The target, a corrinoid adenosyltransferase from Candidatus Shapirobacteria, has this sequence: MITTKTGDNGWTGYGGKKVRKDNPIIEAIGILDELQAVLSIINYQLRITNFRKIIVDIQKIMSGKKTEVNLDVEIKRLEEKVKPVNKFIIFSNKKAIYLNWARTVTRRAERRAMALKDKKALEYLNRLSKFIYLKARETEEK

Our starting point is an 82-residue minibinder: QSLLDVVVDVVFALIYAAQKIQNYIAENPKKLSPAIRAALEKIVASLQSLIRQLLPLYKALNAAAGDDDDDDDDDDRRRRRQ

Folding the sequences together gives this model.
């Protein structure tokens, strides 16, 4: 355990241990916190089913806890309405654009969350990006 | 109209503007010189940076609004009823 001063030399405290400020775990938590804000803003205007519960699940991932929402169920339900396409999709509907923004943040969060070494969290984030993509597609095709 | 509503509207306007530029780039690859493409990409990056600066303001305003009334998690049902 290192008990030296923290500050502008690239070190900070975490759980009673000195860690670097560019620690990948710290970065992963930061992007997950960003994702929470993004989902909150989307839900403020669009009221997406389960988004409040999904926001809580992101908080649970940040503290190493078990998630609650079964995204596979939600994805299967959407796949009955939105059929696969084999072409590049450009979103032009405003609400679909906002949802696609949340998808891009989720994908970035998935890449950074590798540092947590939590396989279930990575699977959750991967499915979350697919769920949001399908919601964006559903919104675009209305 | 609350300040929270204004901030949310501004965030969405910035997201929309950035996406419209990105869509134009994607739909018109032959029309853009490398210099113009690079300038448009810098504008998009600047818009995205502004969005990220607004997220802490949104969080502060949303917390101050005090989610003192709402425990409704059935947004899909409400949307279908509309």
């Amino acid at each position: 355990m290192i008990t030296t001063k923290t500050g502008d030399n690239g070190w900070t405290g975490y759980g009673g241990k000195k860690v670097r400020k560019d620690n990948p775990i710290i970065e992963a938590i930061g992007i997950l916190d960003e994702l929470q804000a993004v989902l909150s803003i989307i839900n403020y205007q669009l009221r997406i089913t389960n988004f409040r519960k999904i926001i809580v699940d992101i908080q649970k991932i940040m503290s190493g806890k078990k998630t609650e929402v079964n995204l596979d169920v939600e994805i299967k339900r959407l796949e009955e309405k939105v059929k696969p396409v084999n072409k590049f999709i450009i979103f032009s509907n405003k609400k679909a654009i906002y949802l696609n923004w949340a998808r891009t943040v989720t994908r970035r969060a998935e890449r950074r969350a590798m540092a947590l070494k939590d396989k279930k969290a990575l699977e959750y984030l991967n499915r979350l990006s697919k769920f949001i993509y399908l919601k964006a597609r559903e919104t675009e095709e209305k | 109209q609350s300040l929270l509503d204004v901030v949310v509207d501004v965030v969405f306007a910035l997201i929309y503007a950035a996406q419209k530029i990105q869509n134009y780039i994607a739909e018109n690859p032959k029309k853009l010189s490398p210099a113009i493409r690079a300038a448009l990409e810098k504008i998009v990056a600047s818009l995205q940076s502004l969005i990220r600066q607004l997220l802490p303001l949104y969080k502060a305003l949303n917390a101050a609004a005090g989610d003192d009334d709402d425990d409704d998690d059935d947004d899909d049902r409400r949307r279908r009823r509309q």

The site is mostly helical. The binder's first helix lies along the target's Ile41, Tyr44, Tyr98 and Trp101 and reaches a loop at Ile90 and Phe91. Its second helix covers the target's stretch from Asp33 to Ile41. Every structure and outcome we discuss is computed, and none comes from an assay. We compare each design with the parent sequence, meaning the best one so far.

## Design 1

Ile15Val/Asp67Leu is a predicted gain for binding. Valine, one carbon smaller than isoleucine, rests against the same target rings, Tyr98 and Trp101. Position 67, in a binder loop, has no lasting contact before or after. The contacts leave the gain unexplained, and both edits enter the parent sequence.

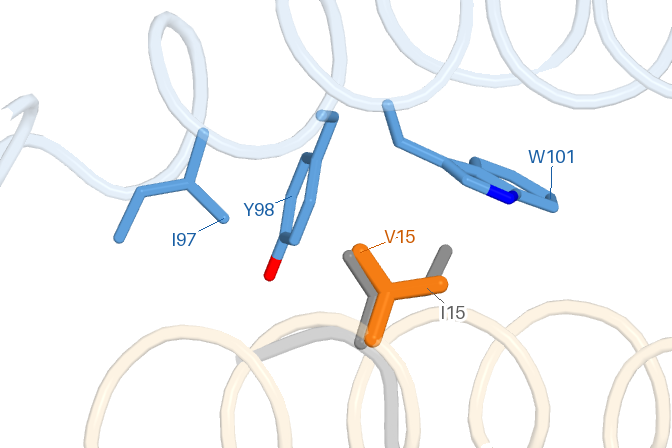
Ile15Val beside the target's Ile97, Tyr98 and Trp101, with the old side chain gray, the new one orange and target residues blue. The close-ups each come from a single predicted structure, whose polar contacts are dashed; the discussion ignores those that don't recur across predictions.

## Design 2

As far as predicted binding goes, Asp5Leu/Phe12His/Leu55Lys is severely detrimental. No reliable pose emerges, so we reason from the parent sequence. There, Asp5 hydrogen-bonds to the target's Tyr44, Phe12 nestles among Ile41, Ile42, Gln45 and Tyr98, and Leu55 covers Glu34 and Ala37. Losing that bond while making two greasy contacts polar could be too much.

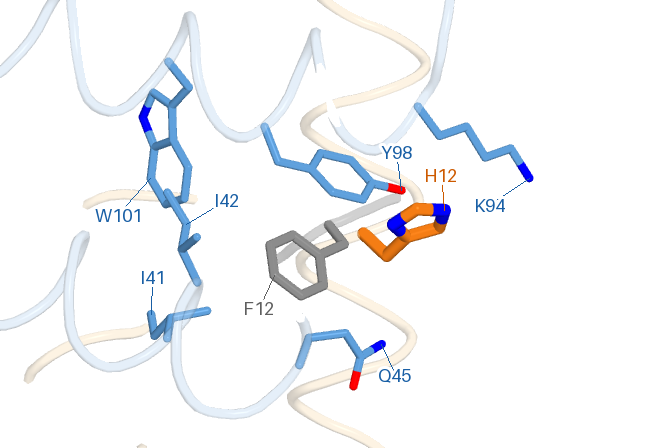
Phe12His laid onto the earlier pose, near the target's Ile41, Ile42, Gln45 and Tyr98.

## Design 3

For binding to the target, Tyr16Ser/Leu55Val/Tyr58Phe is predicted to be harmful. Tyr16 leans on the target's Lys94 and Ile97, whereas serine only grazes Ile97 and Tyr98. Val55 likewise just brushes the surface that leucine covers. Phe58 stays against the target's Ser40 and Ile41 but cannot hydrogen-bond to Ser40. The two shortened side chains probably leave the interface underfilled.

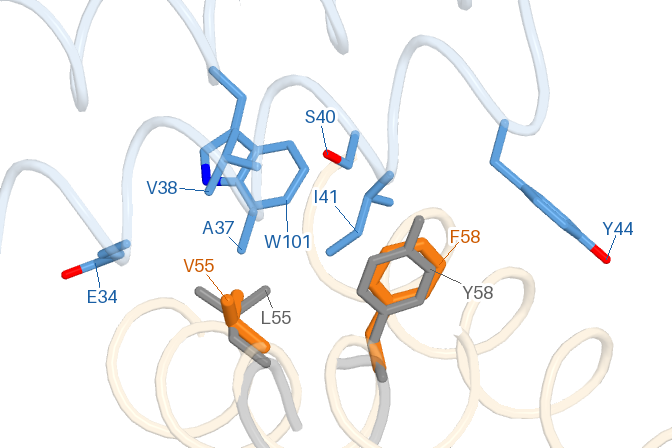
Tyr58Phe and Leu55Val with the target's Glu34, Ala37, Ser40 and Ile41.

## Design 4

With Phe12Leu/Lys59Arg/Asp69Pro, predicted binding improves. Leu12 gives up the target's Ile41, Ile42 and Gln45, reaches Leu46, and keeps Tyr98, adding a hydrogen bond to it from the binder backbone. Arg59 preserves the salt bridge to the target's Asp33, and loop position 69 stays off the interface.

Elsewhere, the binder's Leu55 picks up the target's Trp101 and its Tyr58 picks up Ala37, while its N-terminal end lets go of Tyr44. The smaller leucine may let the helices settle differently, though we cannot separate the edits. All three join the parent sequence.

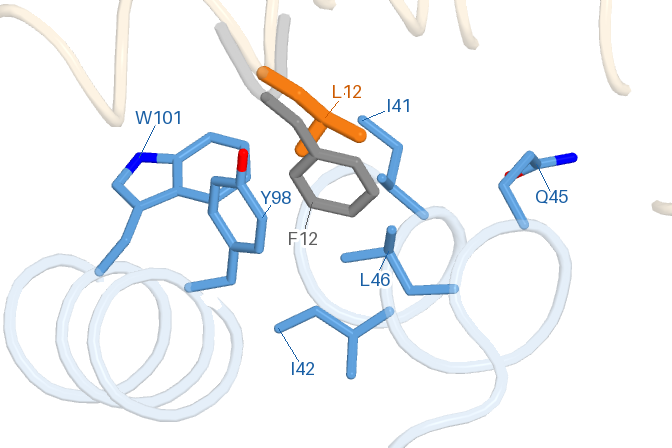
Phe12Leu among the target's Ile41, Gln45, Leu46 and Tyr98.

## Design 5

With Tyr16Gln/Tyr58Gln in place, the binder is expected to bind less well. Gln16 keeps its target neighbours and even adds hydrogen bonds to Tyr98 and the Lys94 backbone. But Tyr58 spans the target's Ala37, Ser40, Ile41 and Gln45, hydrogen-bonding to the last, and Gln58 retains only Ile41. The new bonds apparently cannot repay the loss of two broad rings.

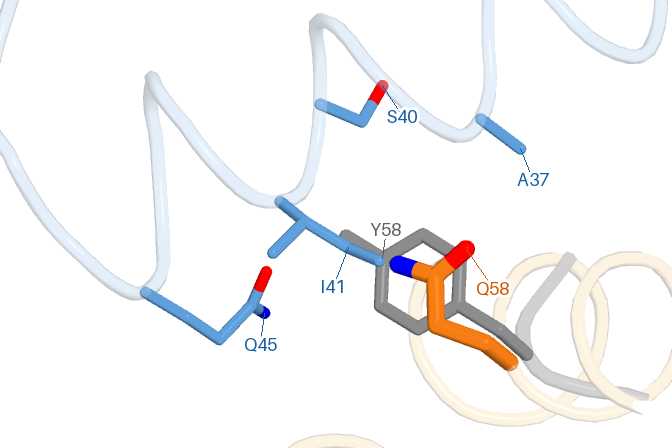
Tyr58Gln opposite the target's Ala37, Ser40, Ile41 and Gln45.

## Design 6

Val8Tyr/Tyr16Asp/Arg59Tyr sharply lowers modelled affinity. Without a trustworthy pose, we can only list suspects. Tyrosine adds bulk where Val8 meets the target's Gln45, aspartate puts a charge beside its Ile97, and Tyr59 cannot form the salt bridge to its Asp33.

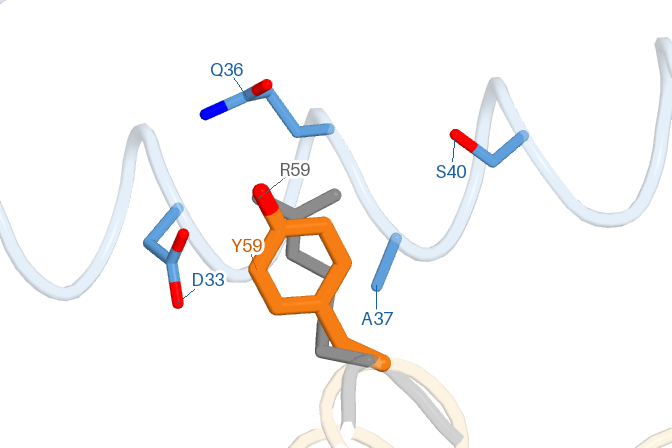
Arg59Tyr laid onto the earlier pose, near the target's Asp33 and Ala37.

## Design 7

Asn23Arg/Leu55Phe/Asp68Gln is a loss for predicted binding. Arg23 still touches the target's Ile90 but lacks asparagine's hydrogen bond to the Phe91 backbone. Phe55 adds the target's Val38, yet the binder's Ile51 leaves Trp101 and its Arg59 leaves Ala37, which suggests crowding. A new bond from the backbone of Gln68 to the target's Tyr44 does not rescue the design.

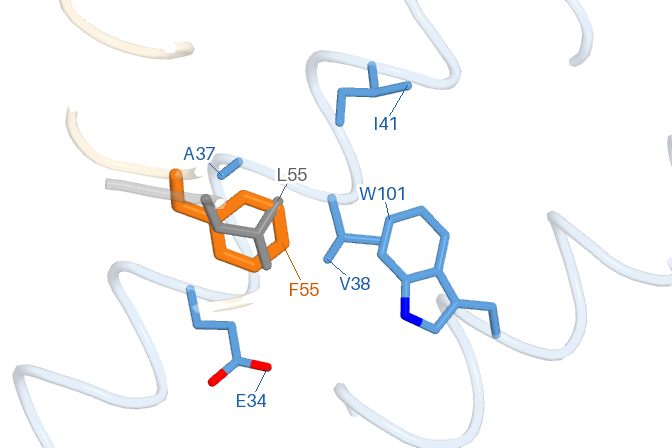
Leu55Phe among the target's Glu34, Ala37, Val38 and Trp101.

## Design 8

In the computed complex, Val11Ile/Val15Ala/Glu27Phe is detrimental to binding. Ile11 adds the target's Ile41 to its Trp101 contact, and Phe27 sits on Ile90 as glutamate does. Ala15 keeps Trp101 but no longer reaches Tyr98, and the binder's Leu55 slips off Trp101. Thinner packing around these target rings is a plausible cause.

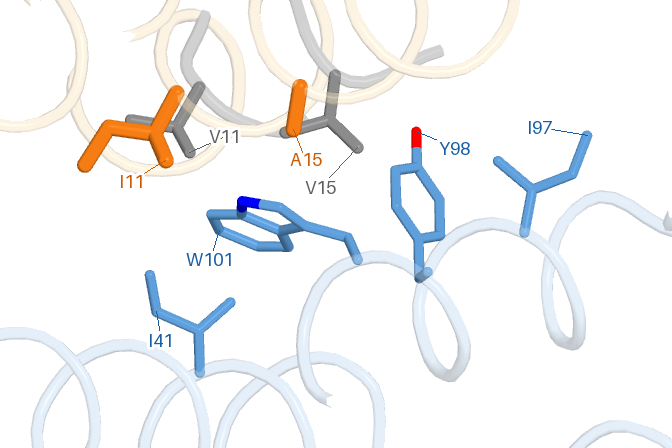
Val11Ile and Val15Ala beside the target's Ile41, Tyr98 and Trp101.

## Design 9

For binding, Val15Ala/Tyr58Phe is expected to be harmful. Again Ala15 falls short of the target's Tyr98, and the binder's Leu55 loses Trp101. Phe58 keeps the target's Ser40 and Ile41 but drops Ala37 and Gln45, hydrogen bond included. Both designs with Ala15 fall behind, so alanine may simply be too small here.

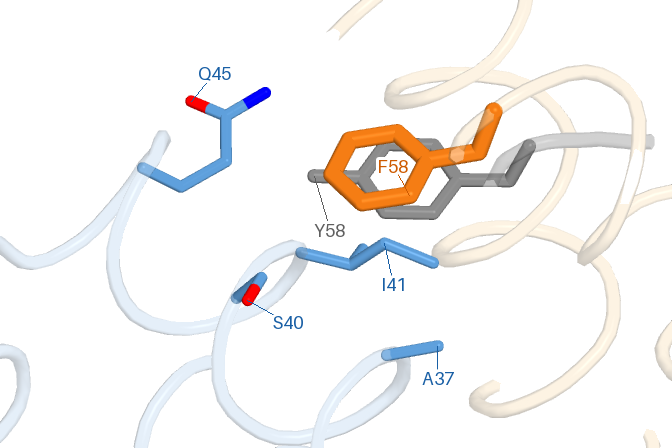
Tyr58Phe facing the target's Ala37, Ser40, Ile41 and Gln45.

## Design 10

With Ala17Ile/Tyr58Phe, predicted binding is essentially unaffected. Position 17 makes no lasting target contact either way. Phe58 loses the target's Gln45 but still covers Ala37, Ser40 and Ile41, and the binder's N-terminal end returns to Tyr44. The hydroxyl at 58 looks dispensable, which points toward Ala15 in the previous design. Yet Val15 also loses the target's Tyr98 here, so that contact alone cannot be the explanation.

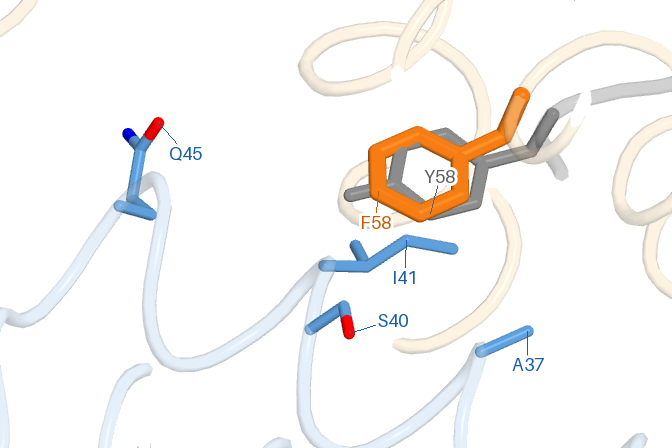
Tyr58Phe with the target's Ala37, Ser40, Ile41 and Gln45.

## Design 11

With Val11Glu/Asn23Trp/Glu27Met in place, the binder is predicted to bind far worse. Glu11 brings a carboxylate against the target's Trp101, where valine offers a nonpolar surface. Trp23 and Met27 both touch the target's Ile90, but the hydrogen bond to the Phe91 backbone disappears. Shielding a charge from water and losing that bond could both be costly, despite a new salt bridge from the binder's Arg52 to the target's Glu34.

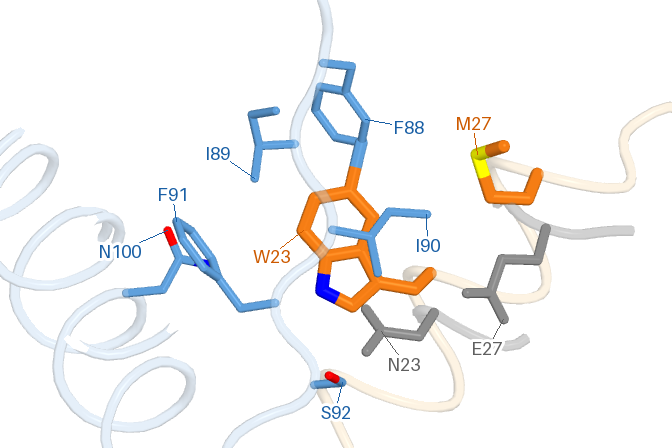
Asn23Trp and Glu27Met at the target's Ile90, Phe91 and Ser92.

## Design 12

Tyr58Phe/Asp70Ala leaves modelled affinity about where it is. Phe58 holds the target's Ser40 and Ile41 while losing Ala37 and Gln45, and the binder again regains Tyr44. Loop residue Asp70 has no stable target contact, and alanine merely skims the target's Val56 and Gln59. Once more, the ring at 58 seems to suffice.

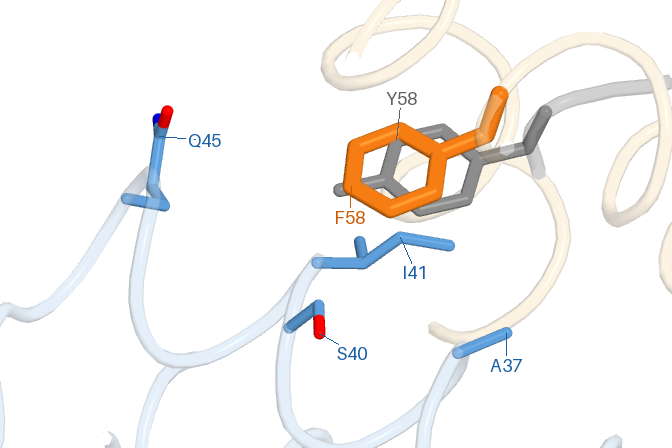
Tyr58Phe alongside the target's Ala37, Ser40, Ile41 and Gln45.

## Design 13

Leu12Lys/Glu27Ala/Arg59Leu is a large predicted loss for binding. No dependable pose is found. Lysine would bring a charge to where Leu12 meets the target's Leu46 and Tyr98, alanine offers less reach toward its Ile90, and leucine cannot pair with its Asp33. Any of these could contribute.

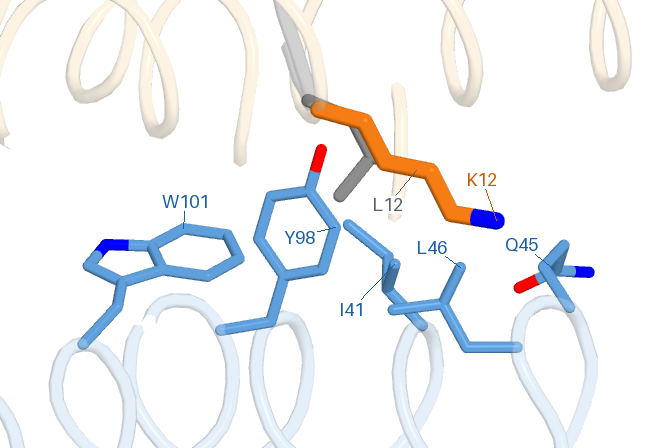
Leu12Lys laid onto the earlier pose, near the target's Leu46, Tyr98 and Trp101.

## Design 14

As far as computed binding goes, Val15Ile/Tyr16Phe is strongly detrimental. Ile15 still meets the target's Tyr98 and Trp101, and Phe16 still meets Lys94 and Ile97. The only contact lost is between the binder's Glu27 and the target's Ile90. The contacts do not explain a drop this large, though the direction agrees with design 1, where valine at 15 is also on the better side.

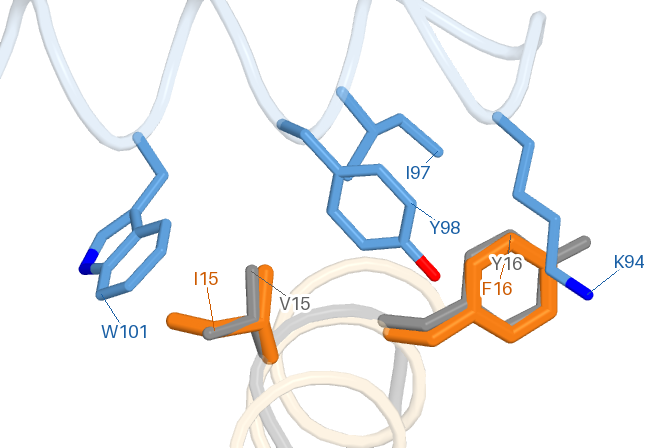
Val15Ile and Tyr16Phe against the target's Lys94, Ile97, Tyr98 and Trp101.

## Design 15

For predicted binding, Arg59Lys/Asp68Ser is inconsequential. Lysine keeps both the salt bridge to the target's Asp33 and the contact with Ala37, while position 68 stays clear of the target. Either positive side chain seems to serve, so arginine is an unlikely source of the gain in design 4.

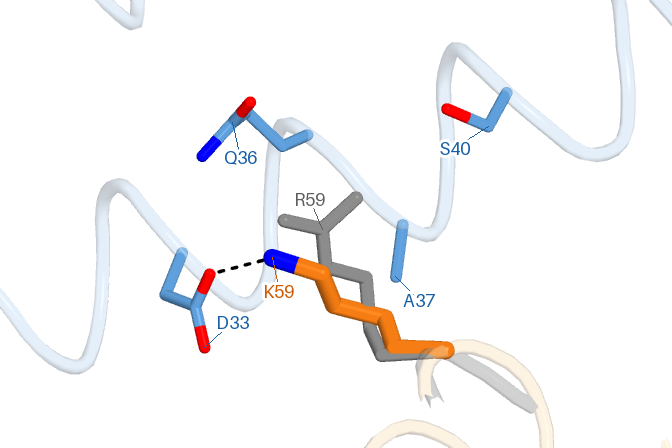
Arg59Lys near the target's Asp33, Gln36 and Ala37.

## Design 16

With Asn23His/Ala26Gly/Arg59Lys, predicted binding suffers. Lys59 retains its salt bridge and has just proved tolerable, so we look to the other edits. His23 touches the target's Ile90 without bonding to the Phe91 backbone. Gly26 gives up alanine's faint contact with Ile90 and may loosen the helix. The binder's Leu55 also loses the target's Trp101.

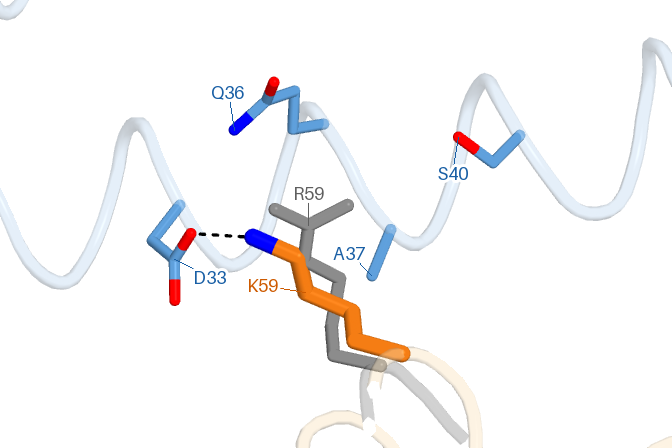
Arg59Lys with the target's Asp33, Ala37 and Ser40.

## What this target wants

The best design overall is design 4, carrying Phe12Leu/Ile15Val/Lys59Arg/Asp67Leu/Asp69Pro. It is predicted to bind far better than the start, and its modelled interface is a confident one.

Its sequence is: QSLLDVVVDVVLALVYAAQKIQNYIAENPKKLSPAIRAALEKIVASLQSLIRQLLPLYRALNAAAGLDPDDDDDDDRRRRRQ

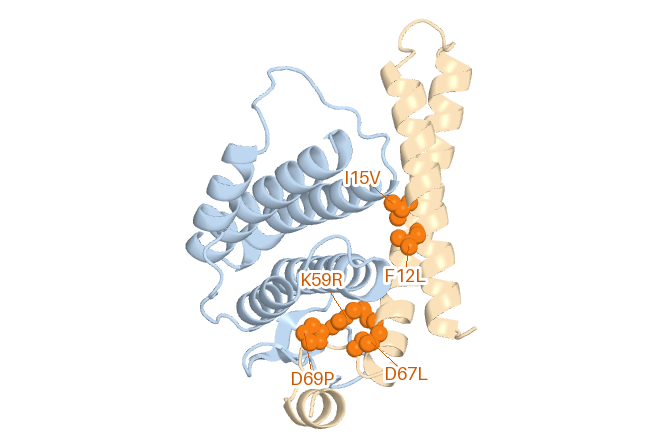
The final complex, with the target pale blue, the binder pale orange and side chains that differ from the start as orange spheres.

Because the edits come in groups, each preference is an inference. The predictions favor a core of medium-sized aliphatic side chains, the binder's Val11, Leu12, Val15, Ile51 and Leu55, around the target's Tyr98 and Trp101. Designs that put a charge at 11, 12 or 55 fare much worse, and those that shrink or enlarge Val15 or Leu55 also fall behind.

Around that core, the predictions favor tyrosine at binder position 16, against the target's Lys94 and Ile97, and asparagine at 23, the only residue tried there that bonds to the target's Phe91 backbone. Position 58 does best with an aromatic ring, tyrosine or phenylalanine, over the target's Ser40 and Ile41, and position 59 with arginine or lysine facing its Asp33. Binder position 17 and the loop from 67 to 70 appear more forgiving. The changes to avoid are charges in the core, small or polar replacements for the two rings, and the loss of either the bond to Phe91 or the salt bridge to Asp33.